Researcher: A loop phenylalanine, touched by both the framework and CDR3 of a nanobody, marks this site on intraflagellar transport protein 25 homolog.

The target sequence is: MLDVALASAGAQVVLATSSDENFPPENIIDGSGSTFWLTTGLFPQEFIISFTNLMNINNIRLLTTNVEGLSIERSVQNEPVNFEPLTEKVLEFVEGELQSEDIQVDATTAHHLRFVIKSGFDHFISIHRVNVNGSAVH

The starting nanobody is: EVQLVESGGGLVQPGGSLTLSCAASGFTVSTYAMAWYRQAPGKKRELVAAIFSLGLTVYMDSVKGRFTISRDNAKNSVYLQMNSLRAEDTAVYYCARSRGDGIAFLSWGQGTLVTVSS

Backbone model:
Amino acid sequence: MLDVALASAGAQVVLATSSDENFPPENIIDGSGSTFWLTTGLFPQEFIISFTNLMNINNIRLLTTNVEGLSIERSVQNEPVNFEPLTEKVLEFVEGELQSEDIQVDATTAHHLRFVIKSGFDHFISIHRVNVNGSAVH
Amino acid sequence: EVQLVESGGGLVQPGGSLTLSCAASGFTVSTYAMAWYRQAPGKKRELVAAIFSLGLTVYMDSVKGRFTISRDNAKNSVYLQMNSLRAEDTAVYYCARSRGDGIAFLSWGQGTLVTVSS
Repeated sequence: MLDVALASAGAQVVLATSSDENFPPENIIDGSGSTFWLTTGLFPQEFIISFTNLMNINNIRLLTTNVEGLSIERSVQNEPVNFEPLTEKVLEFVEGELQSEDIQVDATTAHHLRFVIKSGFDHFISIHRVNVNGSAVH
Repeated sequence: EVQLVESGGGLVQPGGSLTLSCAASGFTVSTYAMAWYRQAPGKKRELVAAIFSLGLTVYMDSVKGRFTISRDNAKNSVYLQMNSLRAEDTAVYYCARSRGDGIAFLSWGQGTLVTVSS
């Protein structure tokens, strides 16, 4: 089991609905919890992570700030299209703390994951890391 | 002991200007993200502007071009220059320090009241 969402593993952020050049969406997948993507627009905000191939995934770990409503969708297509619902969460706000979620996804395959931030506890949210443990489907 | 002391609030007419100051002690402002928040009566506290350790800044959309966050590392202080003030800017303004260099703020001052009224 490896983190298939790392840029060093060939993953890419293929869409993000807003970007500040100093806090770009690529920070989501650089393997660091100290870098982050900062949103610069109104909700909803979304980003799509594409893996190198179709993957079996076990869990999705998120490290975030100010996120409230979150939905995650997946696609098994070669292109990031035809997304299907995977899970929805309402994250809790704890003042001064990063939000840490570990989402178990039983027997799930995905080539792409779409993250939709539906709402937040502030005008800005940040995504520090997305870690997806999985392996290639052969 | 971490302390944040805001000053510079007051009554001002629409279109006017104010400078808010935040004197910090117990830590070095340049090693944290620092922010100004505001809270109007009956409203949620909202992030107005932040300055990060490397000097990068962000602003809420409604204040871009009117407000400027800055810091003076020698005085260990953070400032908010507010120009072209509007009635909607009326609030208690709070200086905040992050846990680190992100937007997870936790240390707060007592606040300084800004009233924009004709």

How do they meet?

Modeller: All structures and binding changes here are computed predictions, not measurements. That phenylalanine, target Phe124, meets binder Leu47 and Ile103. The binder's CDR2 covers target Asn22, Phe23, Phe36 and Leu38, while its CDR3 runs along target Gly96 and Glu97. Each step alters the template, meaning the best nanobody so far.

Researcher: What do Gly102Phe and Leu106Ala do in CDR3?

Modeller: Predicted binding is stronger, and both enter the template. Gly102 only grazes target Phe36, whereas phenylalanine reaches target Leu98 and His128. Ala106 gives up most of leucine's contact with target Gly96. The new packing may help, but neither substitution is tested alone.

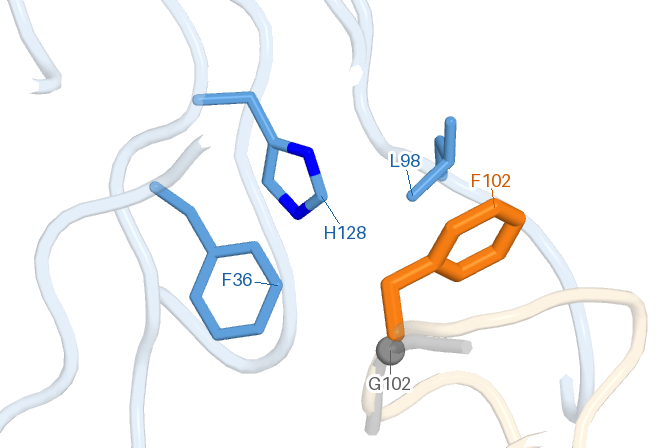
Gly102Phe (old side chain gray, new orange) with target Phe36, Leu98 and His128 in blue. Only one of the repeated predictions is pictured each time, with dashes for its possible hydrogen bonds; the text follows the consensus of the predictions, so the two can differ.

Researcher: And Phe52Tyr with Ile103Tyr?

Modeller: The pair is predicted to bind far worse, so the template stays. In CDR2, Phe52 lies against target Phe23 and Phe36, while in CDR3, Ile103 nestles among target Leu38, Phe124, Ile125 and Ser126. Tyrosines may crowd these largely nonpolar patches, but the variant has no reliable pose to check.

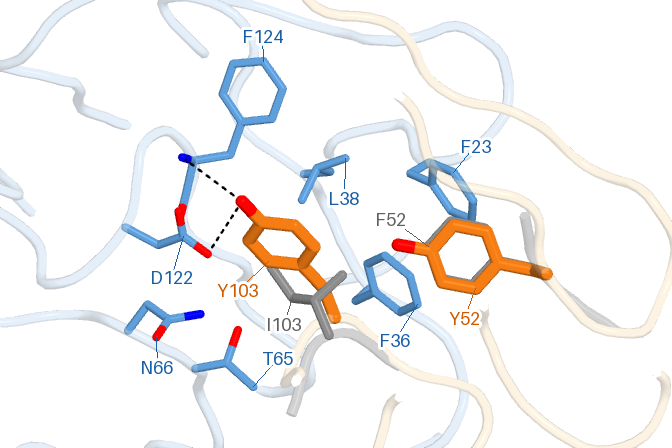
Phe52Tyr and Ile103Tyr near target Phe23, Phe36, Leu38 and Phe124.

Researcher: What about Phe102Asn alone?

Modeller: Predicted affinity increases, and Asn102 is carried forward. It keeps the contact with target His128 and loses Leu98, while binder Ile103 regains a contact with target Thr65 that the first step removed. Perhaps the smaller, polar side chain lets its neighbour settle better.

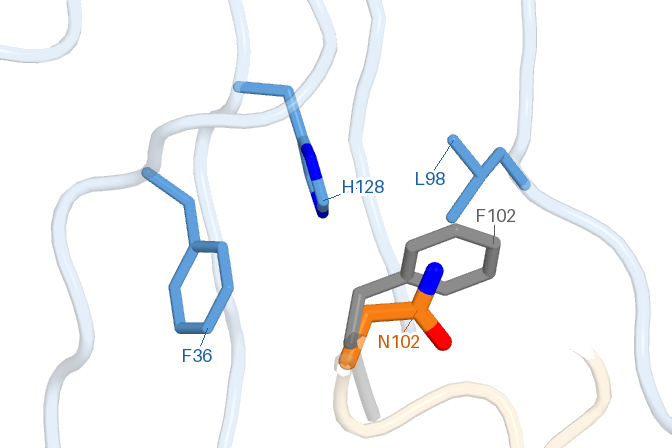
Phe102Asn beside target Phe36, Leu98 and His128.

Researcher: How do Phe52Ile and Leu56Gly fare?

Modeller: They are predicted to weaken binding greatly and are dropped. The binder loses the ring facing target Phe23 and Phe36, and the CDR2 side chain facing target Asn22 and Phe23. Lost packing is plausible, though the new arrangement is uncertain.

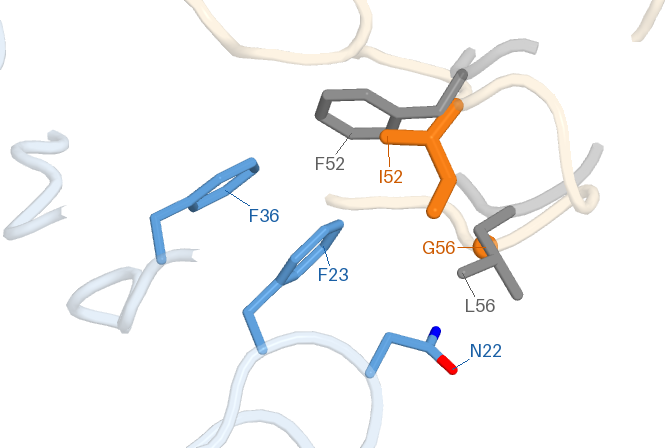
Phe52Ile and Leu56Gly with target Asn22, Phe23 and Phe36.

Researcher: Phe52Trp with Arg99His?

Modeller: Predicted binding is much weaker, with no trustworthy placement, and the template stands. Tryptophan may be too bulky against target Phe23 and Phe36. Arg99, in CDR3, only brushes target Gly96 and Glu97, but its replacement could also matter.

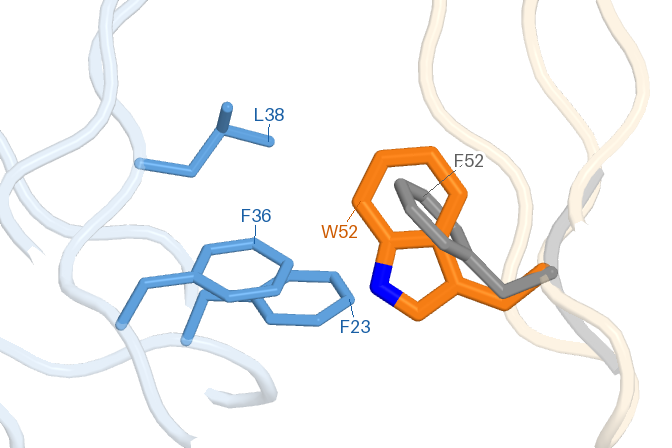
Phe52Trp overlaid on the template pose, near target Phe23, Phe36 and Leu38.

Researcher: What comes of Ile103Tyr and Ala104Lys?

Modeller: Predicted affinity decreases sharply, so neither is kept. Ile103 fits beside target Leu38 and Phe124, and Ala104 against target Gly96 and Glu97. The larger replacements may lack room, although their contacts cannot be assigned.

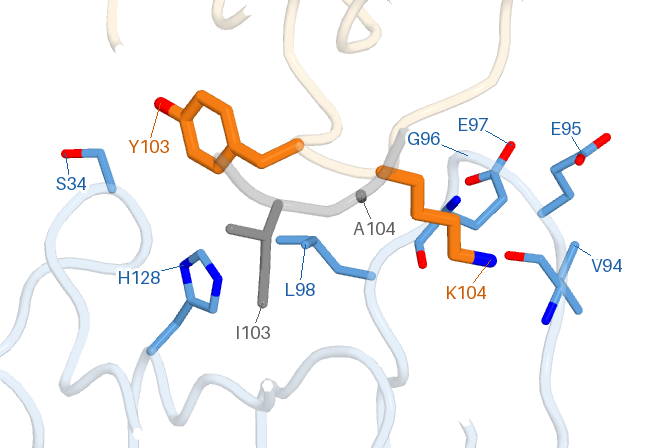
Ile103Tyr and Ala104Lys overlaid on the template pose, near target Gly96, Glu97 and Leu98.

Researcher: And Arg99Lys with Asn102Gln?

Modeller: This step is predicted to impair binding severely and is set aside. In the template, Arg99 skims target Gly96 and Glu97, and Asn102 rests on target His128. Both substitutions conserve chemistry, yet no dependable pose emerges. The contacts do not explain so large a loss.

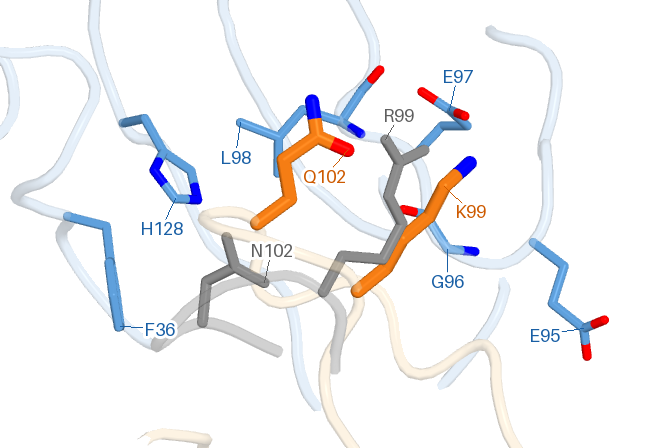
Arg99Lys and Asn102Gln overlaid on the template pose, near target Gly96, Glu97 and His128.

Researcher: Ile103Thr by itself?

Modeller: It is predicted to bind far worse, so isoleucine stays. Ile103 touches target Leu38, Thr65, Phe124, Ile125 and Ser126, whereas the threonine variant cannot be placed reliably. Threonine is similarly branched but shorter and polar, suggesting that this patch needs nonpolar bulk.

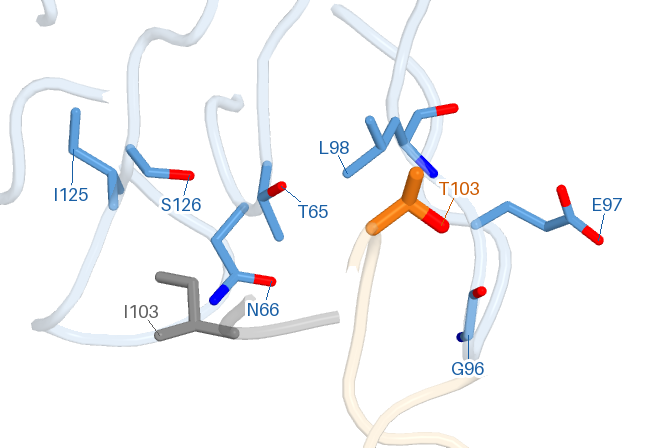
Ile103Thr overlaid on the template pose, near target Thr65, Ile125 and Ser126.

Researcher: What about Phe52Arg and Phe105Tyr?

Modeller: Predicted binding is far weaker, the pose is uncertain, and both are discarded. Arginine would bring charge to target Phe23 and Phe36, which may prefer a neutral ring. Phe105, in CDR3, makes a backbone-to-backbone hydrogen bond with target Gly96, which says little about tyrosine's effect.

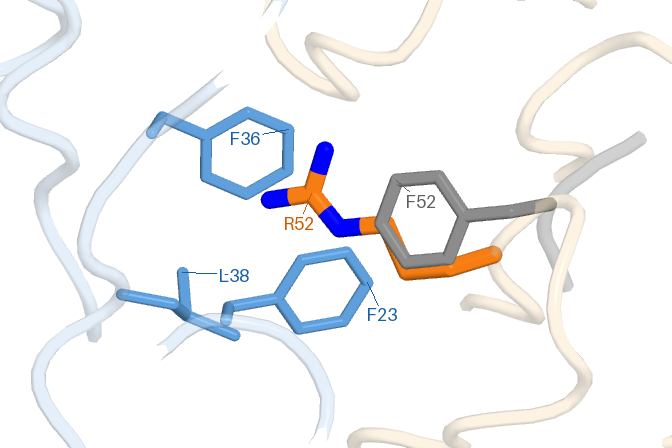
Phe52Arg beside target Phe23, Phe36 and Leu38.

Researcher: And Phe52Arg paired with Ala104Gly?

Modeller: Again predicted affinity decreases steeply, leaving the template unchanged. Besides losing the Phe52 ring, the binder loses the methyl group by target Gly96 and Glu97, and glycine may loosen CDR3. No convincing pose is available to confirm either explanation.

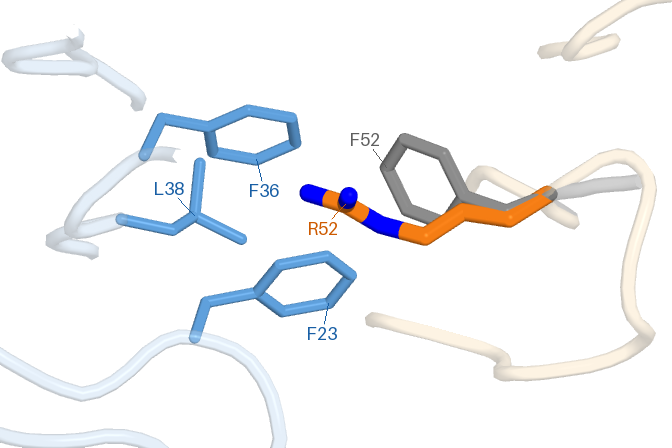
Phe52Arg overlaid on the template pose, near target Phe23, Phe36 and Leu38.

Researcher: How about Phe105Val with Ala106Gln?

Modeller: They are predicted to weaken binding and are not retained. Val105 keeps the backbone bond to target Gly96, while position 106 moves its contact from target Glu95 to Gly96. Binder Arg45 loses its salt bridge to target Glu95, and binder Met60 and Ala104 lose packing on target Phe124 and Gly96, respectively. These losses may outweigh a new contact between binder Arg99 and target Glu97.

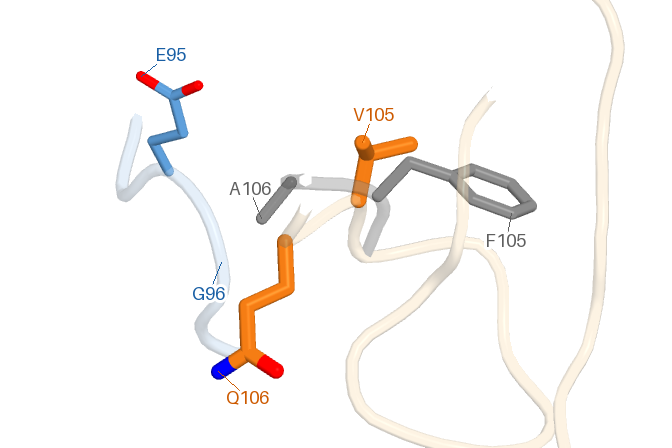
Phe105Val and Ala106Gln with target Glu95 and Gly96.

Researcher: Ile103Leu and Phe105Leu?

Modeller: The variant is predicted to bind much worse, without a credible pose, so the template holds. Leucine's different branching may fit poorly where Ile103 meets target Thr65 and Phe124, or Leu105 may disturb the backbone pairing with target Gly96.

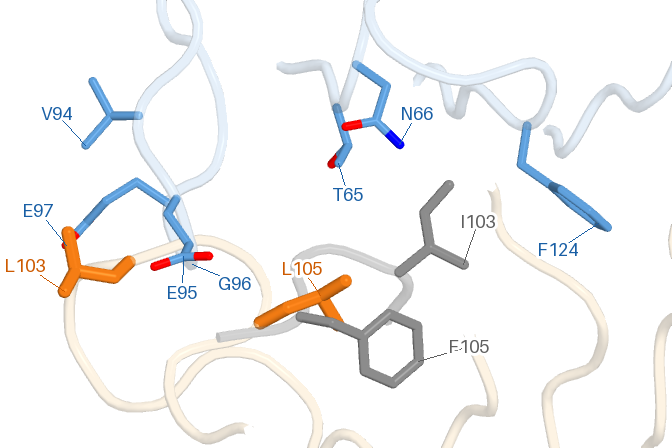
Ile103Leu and Phe105Leu overlaid on the template pose, near target Thr65, Gly96 and Phe124.

Researcher: What do Leu56Ala and Val58Ala do?

Modeller: Together they are predicted to improve binding, and both join the template. Ala56 still meets target Asn22 and Phe23. Val58 presses on target Phe23, Leu38 and Phe124, whereas Ala58 only grazes the latter two. Binder Arg99 gains packing on target Gly96, and binder Trp108 loses packing on target Glu95. A slimmer CDR2 may seat more easily, though the contacts give no clear reason.

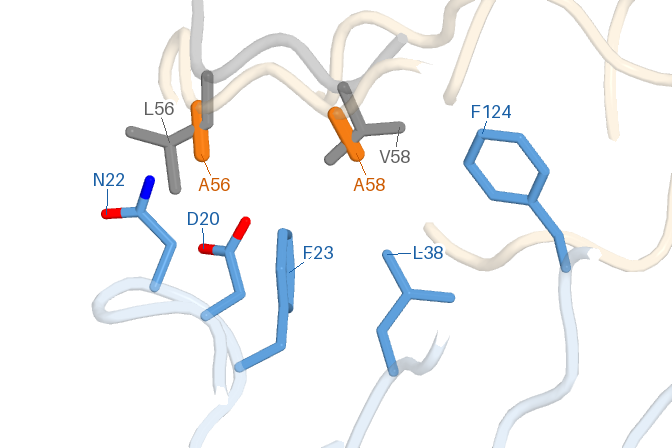
Leu56Ala and Val58Ala with target Asn22, Phe23, Leu38 and Phe124.

Researcher: And Ala56Gly with Phe105Leu?

Modeller: Predicted binding is much weaker, so neither is adopted. Glycine removes the methyl facing target Asn22 and Phe23, and Leu105 alters the residue bonded to target Gly96. The pose is unresolved, and either could be responsible.

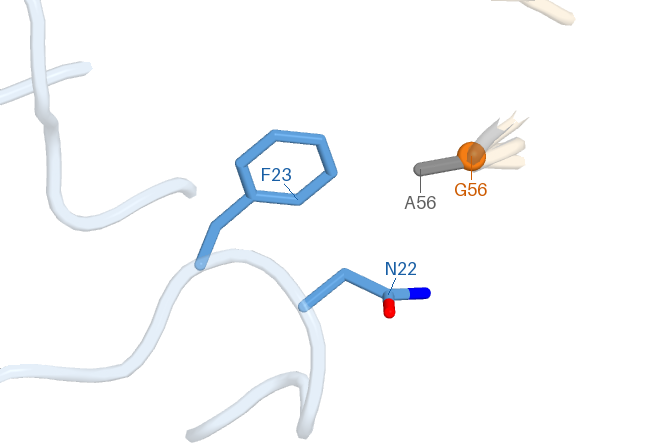
Ala56Gly overlaid on the template pose, near target Asn22 and Phe23.

Researcher: What about Phe52Met and Asn102His?

Modeller: They are predicted to impair binding greatly and are left out. Met52 still meets target Phe23 and Phe36, and His102 leans on target Leu98, which Asn102 only brushes. However, the pose shifts: binder Leu47 loses its backbone hydrogen bonds to target Asp122 and His123, and binder Ala56 leaves target Asn22. That displacement may explain the loss.

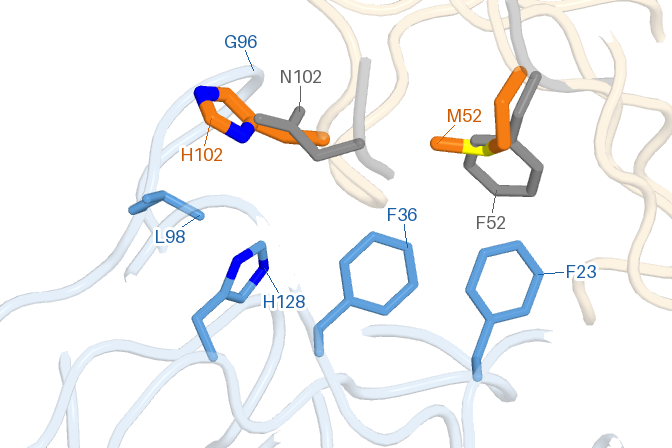
Phe52Met and Asn102His with target Phe23, Phe36, Leu98 and His128.

Researcher: Which design comes out best overall?

Modeller: The one carrying Leu56Ala, Val58Ala, Gly102Asn and Leu106Ala, which has a confidently modelled interface and is predicted to bind far better than the start.

Its sequence is: EVQLVESGGGLVQPGGSLTLSCAASGFTVSTYAMAWYRQAPGKKRELVAAIFSLGATAYMDSVKGRFTISRDNAKNSVYLQMNSLRAEDTAVYYCARSRGDNIAFASWGQGTLVTVSS

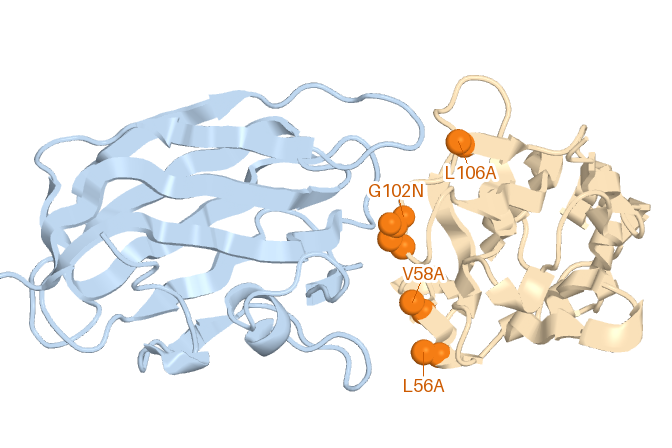
The final complex, with the target pale blue, the binder pale orange and side chains differing from the start as orange spheres.

Researcher: What does this target want from a binder?

Modeller: The predictions favor isoleucine at binder position 103, against target Leu38, Thr65 and Phe124 to Ser126. They also appear to favor phenylalanine at binder 52, against target Phe23 and Phe36, although it is never replaced alone. Hydrogen bonds support this packing, linking binder Leu47 to target Asp122 and His123, binder Phe105 to target Gly96, binder Asp61 to target Thr40, and binder Trp108 to target Glu95.

Elsewhere on the binder, they favor asparagine over phenylalanine at 102 and accommodate alanine at 56, 58, 104 and 106, so more contact is not always better. The clearest thing to avoid is threonine at 103. Paired substitutions also caution against glycine at 56, leucine or tyrosine at 103, and replacing Phe52, Arg99, Asn102, Ala104 or Phe105.